# Side-chain swaps in a minibinder against a bacterial dUTPase

The target is a bacterial deoxyuridine 5'-triphosphate nucleotidohydrolase (dUTPase).

Target sequence: MNADKIMIELKIKLLDESLAMPRYQHEGDAGLDLPSRIDFTLEPGERATIPTGIAVAIPRGYAGFVLIRSGLAARHGISCVNSPGLIDADYRGEIAVIMINTDKREPLHIHRGDRIAQLVIQKVEEATLLRVKELDETARGEGGFGSTGRAS

Starting binder: MREAEIDKIIEQAKKRFSPAQLKKLRAWLRKYVTSDKYNEDPENEKEIYFQLLKVPSFKKQFD

The predicted pose of the binder on its target:
Amino acid sequence: MNADKIMIELKIKLLDESLAMPRYQHEGDAGLDLPSRIDFTLEPGERATIPTGIAVAIPRGYAGFVLIRSGLAARHGISCVNSPGLIDADYRGEIAVIMINTDKREPLHIHRGDRIAQLVIQKVEEATLLRVKELDETARGEGGFGSTGRAS
Amino acid sequence: MREAEIDKIIEQAKKRFSPAQLKKLRAWLRKYVTSDKYNEDPENEKEIYFQLLKVPSFKKQFD
């Protein structure tokens, strides 16, 4: 056991006590599985906000990111509309997954308790904002997205 | 979720749901959104369900 590893404590409130406690499925996983609180069929092209029955208290200095599980994305064309969803440290409400079915034909059948997403906890910085009238010039300048040198 | 909060969801749904659909919706809410002795943020929870009311396939399940 590596005694030098530092881990945060994540307080989890089960708003629906009949759902199992979420967990990391494997050692070293970055994401905590999030369940669906409901049965729901997400039709092709449809988006819906799916409740998870879970609320968390993320420590200050961290944020939570909600991502669709890779299997749902790859096999069923499922994504999050606000990918990734952002959970602030002071948010105490129910975590929901804003799912969209990008498949052209096949619905996704969600069953209560299905693992529909994952929550990643990550350290984040708070920036001090300084309003300026000009930005310092750089070699790149305003050339994001390959926009320099073309008239589109 | 408290019964008072379910009542608020039902009131919002009256704009788009028939009386028969509303009866089924209330049963559904009681099945999935039980009374919550430990929920301290009921306003956010209602908003999730207000957004579900707008999803066509969600409404259709109560036909």

All structures and effects on binding described here are computed predictions, plausible estimates rather than measurements.

## Y32P + V33I + E45D

The predicted interface of Y32P + V33I + E45D is worse than that of the starting design. Binder Y32 originally lies against target I38, D39 and R112, while binder E45 forms a salt bridge with target R37. The variant cannot be placed reliably, but proline may distort helix 2, and aspartate shortens the acid's reach.

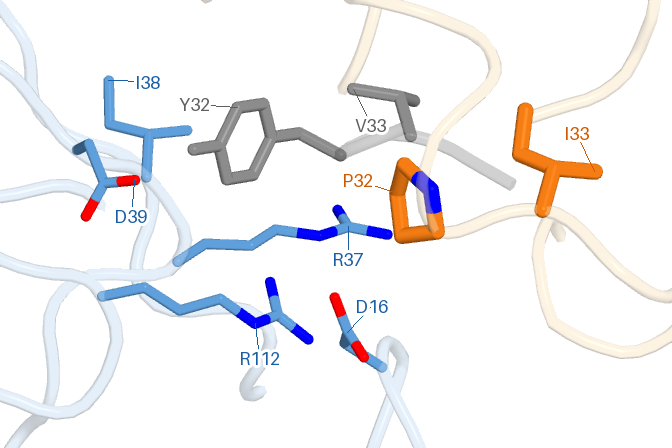
Y32P + V33I overlaid on the earlier pose near target R37, I38 and D39, with old side chains gray, new ones orange and target residues blue. Only one of the repeated predictions is pictured each time, with dashes for its possible hydrogen bonds; the description keeps to bonds found in a majority of the models.

## Y38Q + N39W + F58W

Set against the starting design, Y38Q + N39W + F58W is predicted to be a weaker binder. Binder Y38, N39 and F58 originally rest on target E17, L15 and F40, respectively. No dependable binding mode emerges, perhaps because the tryptophans are too bulky.

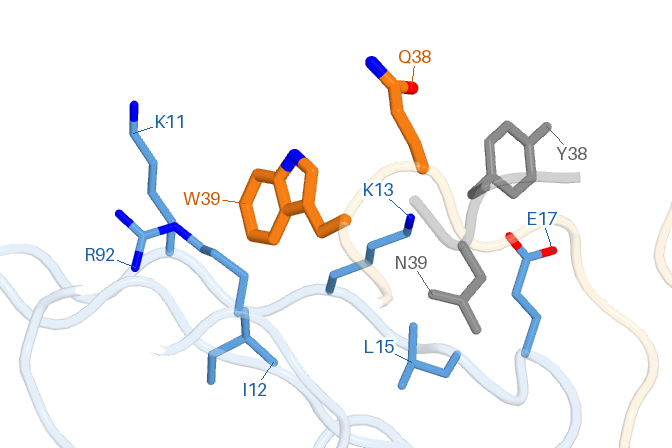
Y38Q + N39W near target K13, L15 and E17.

## I48L + Y49F + Q61L

In the model, I48L + Y49F + Q61L looks like a step backward. Binder I48 and Y49, on helix 3, originally meet target P51, and the tyrosine hydrogen-bonds to target R37. The variant's position is uncertain, though the missing hydroxyl and leucine's different branching could both contribute.

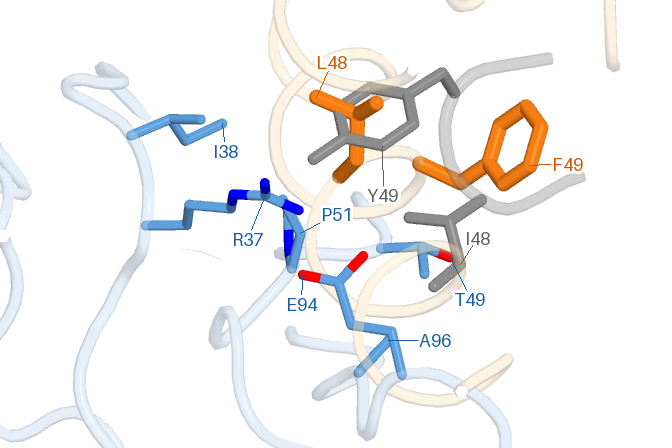
I48L + Y49F overlaid on the earlier pose near target R37, T49 and P51.

## D36K + L52F

The D36K + L52F form is expected to grip the target less tightly. Binder D36 has no lasting contact, and binder L52 only grazes target I38, A48, T49 and P51. Without a trustworthy complex, charge reversal and crowding by the ring both remain possible causes.

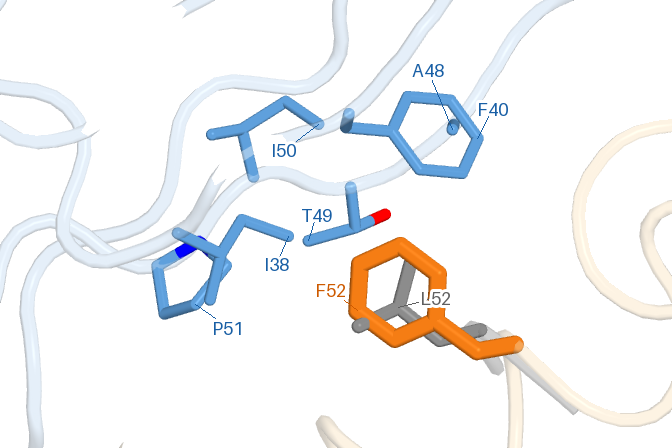
L52F near target I38, F40, T49 and P51.

## Q51H + F58G

With Q51H + F58G, the modelled binder appears to bind less tightly. Binder Q51 originally hydrogen-bonds to target T49, and binder F58 leans on target F40. The variant finds no convincing placement; glycine removes the aromatic surface and may also loosen helix 4.

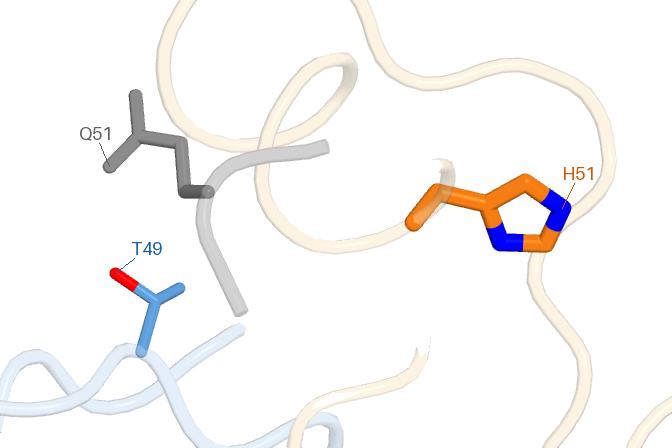
Q51H overlaid on the earlier pose beside target T49.

## N44I + V55R

If the binder takes on N44I + V55R, its predicted engagement is impaired. Binder N44 originally hydrogen-bonds to target Y91, and binder V55 sits against target E46 and A48. The new arrangement is unresolved, but an isoleucine side chain cannot make that bond, and arginine may be too long.

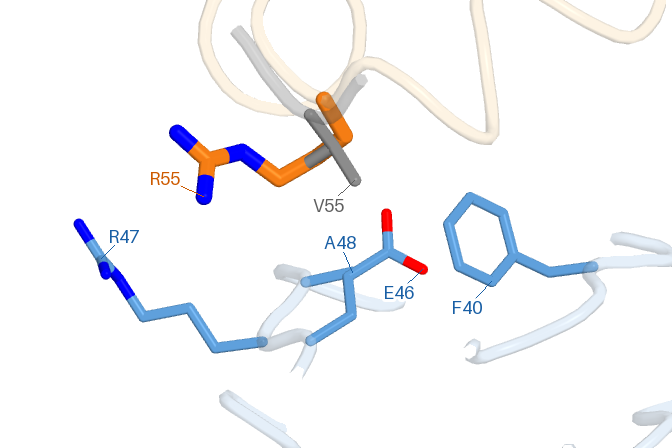
V55R near target E46, R47 and A48.

## Y32Q + N44Q

The computed interface of Y32Q + N44Q is likely worse than the starting one. Binder Y32 and N44 originally hydrogen-bond to target D39 and Y91, respectively. No reliable geometry is found. Losing the ring that covers target I38 may matter, although the swaps cannot be separated.

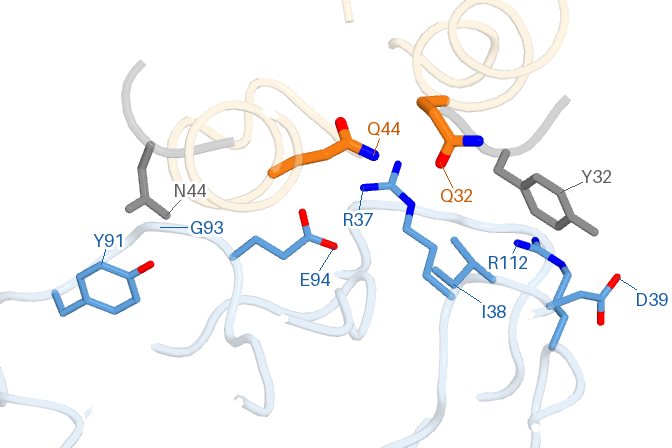
Y32Q + N44Q overlaid on the earlier pose near target I38, D39 and Y91.

## I48N + Y49D

The I48N + Y49D variant is a weaker predicted binder than the start. Binder I48 originally nestles among target T49, P51, E94 and A96, with binder Y49 alongside. The variant does not dock convincingly, plausibly because small polar groups cover this partly nonpolar patch poorly.

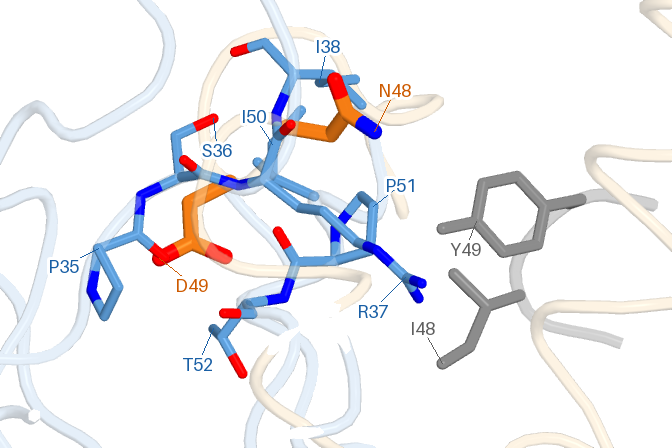
I48N + Y49D overlaid on the earlier pose near target R37, I38 and P51.

## Y38S + Y49H + V55K

The Y38S + Y49H + V55K variant looks like a setback in the predictions, so the start remains the best design so far. Binder Y38, Y49 and V55 originally touch target E17, P51 and A48, respectively. The new contacts are uncertain, but shrinking both tyrosines and adding a long, charged lysine may spoil the fit.

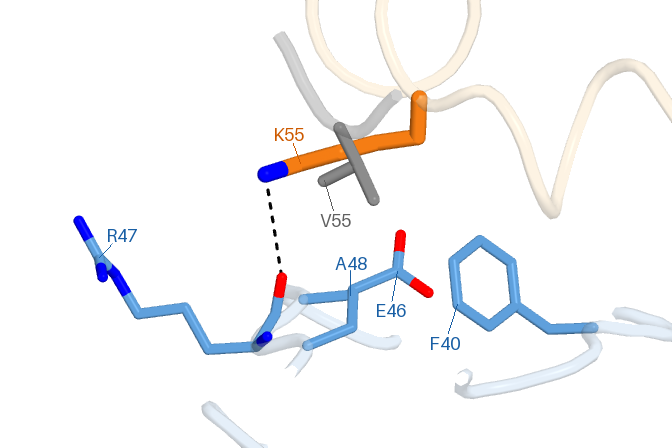
V55K near target E46, R47 and A48.

## K37I + N39A

The K37I + N39A form is predicted to grip the target far more tightly, and both loop swaps are kept. Where binder K37 has no stable partner, isoleucine lies against target K13, L15 and E17. Binder A39 preserves the contact with target L15.

Elsewhere, binder E40 gains a salt bridge to target K13, and binder N44 bonds to the backbone of target E94. The bridge from binder E45 to target R37 and the bond from binder Q51 to target T49 are lost. A better-seated loop probably outweighs these losses, though neither swap can be credited alone.

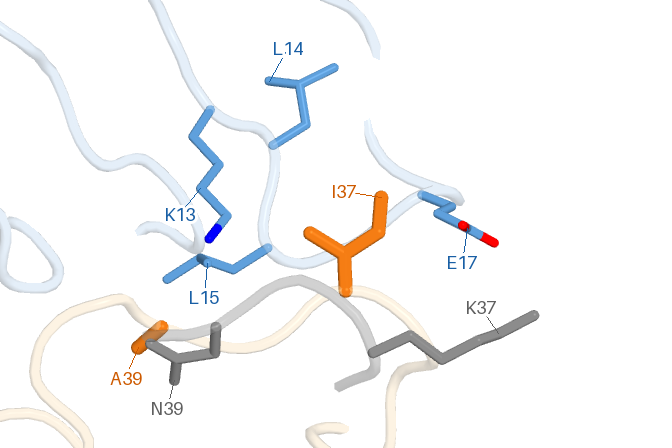
K37I + N39A near target K13, L15 and E17.

## Y32N + I37Q

With Y32N + I37Q, computed binding appears looser than in the best design so far. Binder N32 makes only a backbone hydrogen bond to target R37, giving up the tyrosine's contacts with target I38, D39 and R112. Binder Q37 still touches target K13 but leaves L15 and E17. Reduced packing at both sites is a likely cause, and the swaps are dropped.

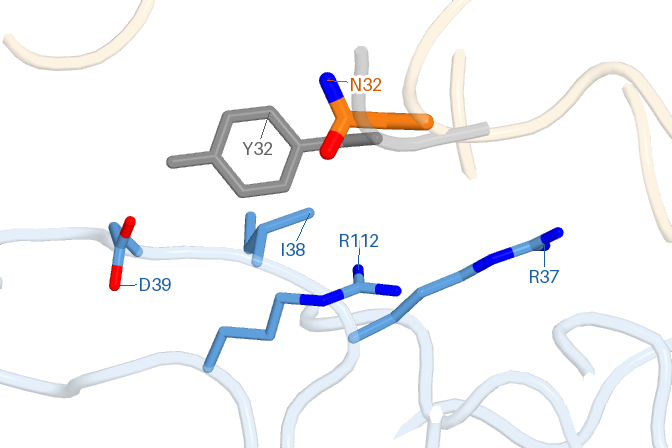
Y32N near target R37, I38, D39 and R112.

## K8E + V55T

Taking on K8E + V55T is expected to enhance engagement, and both swaps carry forward. Threonine, similar in shape to valine, stays against target E46 and A48 while adding a hydrogen bond to the backbone of target R47. Binder E45 also regains its bridge to target R37. The new bond is a plausible explanation, but binder E8, with no steady contact from helix 1, could act indirectly.

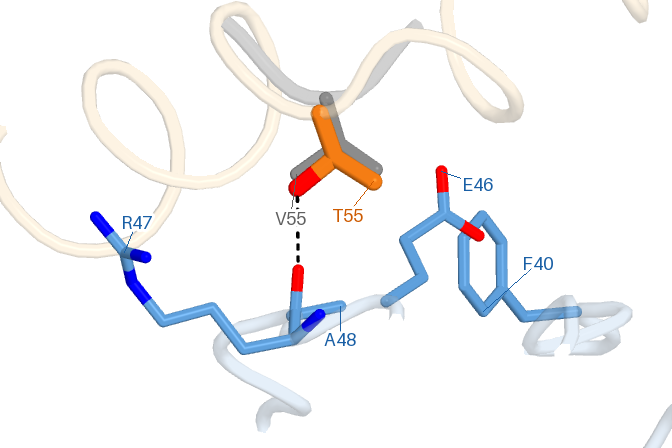
V55T near target E46, R47 and A48.

## I37E + D41Y

The modelled interface of I37E + D41Y is worse than that of the best design so far, which stands. Binder D41 only brushes target G93, whereas tyrosine packs and hydrogen-bonds with target L15 and R37. However, binder position 37 loses its hold on target K13, L15 and E17, and the salt bridges of binder E40 and E45 disappear. Together, the swaps may shift the loop unfavorably.

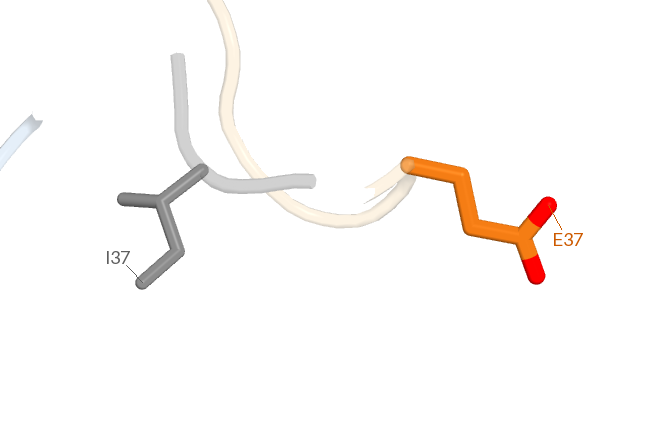
I37E, with the old binder overlaid on the new pose and no target residue close enough to draw.

## T34S + N44Q + E45Q

The T34S + N44Q + E45Q variant is a stronger predicted binder and becomes the best design so far. Binder Q44 stays against target Y91 without the asparagine's hydrogen bonds, and binder position 34 remains out of contact. Binder Q45 gives up the bridge to target R37 but hydrogen-bonds to target E94, as binder Y49 now does too. Removing a negative charge beside that acid may explain the gain.

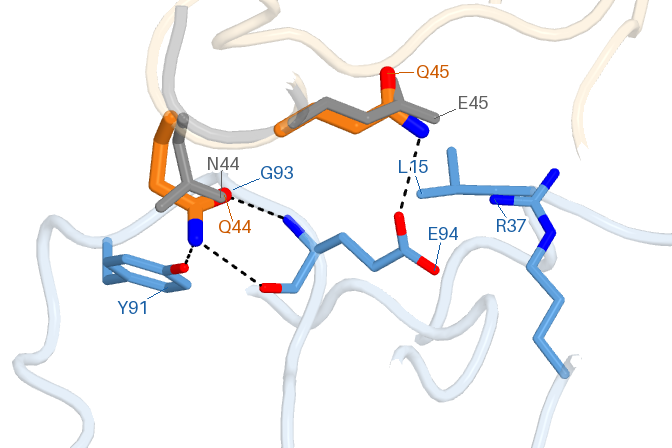
N44Q + E45Q near target R37, Y91 and E94.

## E5F + V33L + I37E

In the model, E5F + V33L + I37E looks like an improvement, and all three swaps are retained. This time binder E37 forms a salt bridge with target K13 and stays against target L15 and E17, despite the latter's like charge. Binder F5 makes no steady contact, binder position 33 loses a backbone bond to target R37, and binder E40 gains one with target R92. The contrast with I37E + D41Y suggests that the glutamate's value depends on its neighbors.

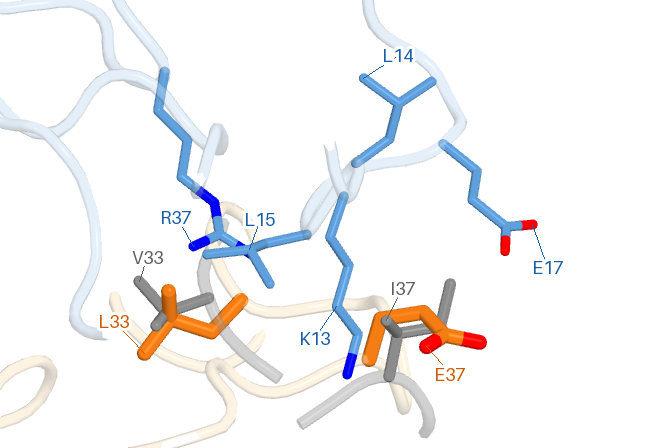
I37E + V33L near target K13, L15, E17 and R37.

## D41R + L52F

The D41R + L52F form is predicted to grip far less tightly and is discarded. Binder R41 still touches target R92, but binder positions 40 and 41 lose their backbone bonds to it. Unlike the lightly touching leucine, binder F52 presses on target I38, F40 and T49. Meanwhile, binder I48 leaves target T49, and binder T55 loses its bond to target R47. The ring may wedge its neighbors away, and the arginines may repel each other.

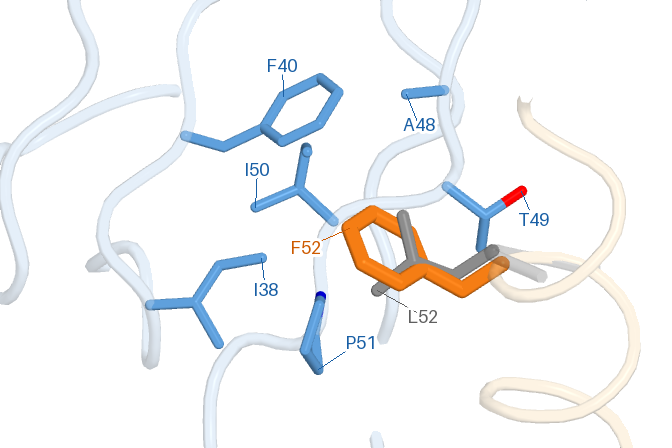
L52F near target I38, F40 and T49.

## E37H + I48M + Y49F

With E37H + I48M + Y49F, modelled binding appears far weaker, and no swap is kept. Binder H37 trades the bridge to target K13 for a hydrogen bond to target E17, while binder M48 retains the isoleucine's contacts and adds target E94. Binder F49 loses both the hydrogen bonds to target R37 and E94 and the packing against target P51. This implicates the tyrosine hydroxyl, although no variant isolates it.

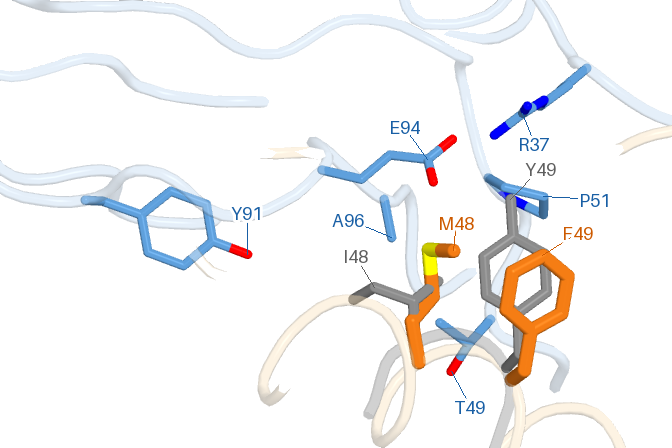
I48M + Y49F near target R37, P51 and E94.

## E5F + K8E + V33L + T34S + K37E + N39A + N44Q + E45Q + V55T

The best design overall carries these swaps and is predicted to bind far better than the start, with a confidently modelled interface.

Final binder: MREAFIDEIIEQAKKRFSPAQLKKLRAWLRKYLSSDEYAEDPEQQKEIYFQLLKTPSFKKQFD

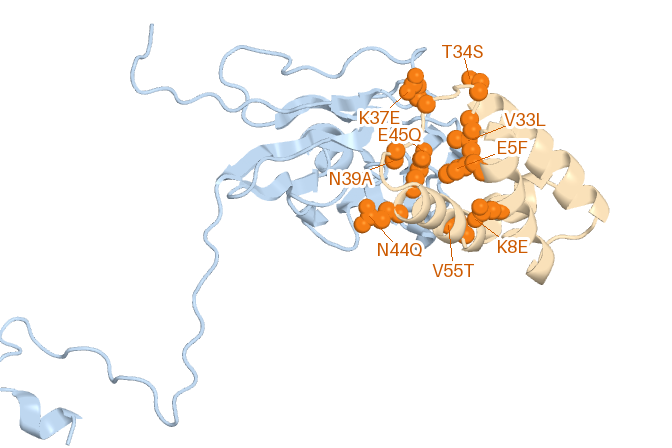
The final complex, with the target pale blue, the binder pale orange and side chains that differ from the start as orange spheres.

Because swaps always arrive together, preferences at single positions are inferences. The predictions favor a nonpolar and aromatic center: binder W28 and Y32 on target I38, binder I48 and Y49 on target P51, and binder F58 on target F40. Tyrosine suits binder positions 32 and 49, where it also hydrogen-bonds to charged target residues.

Around this center, they favor a binder loop seated on target K13, L15 and R92, with isoleucine or glutamate at 37, a small residue at 39 and acids at 40 and 41. Neutral amides at binder 44 and 45 suit target Y91 and E94, and threonine at binder 55 reaches the backbone of target R47. They disfavor combinations that remove the tyrosine at binder 32 or 49, or that place phenylalanine at 52, bulky residues at 39 or 41, or long cationic side chains at 55.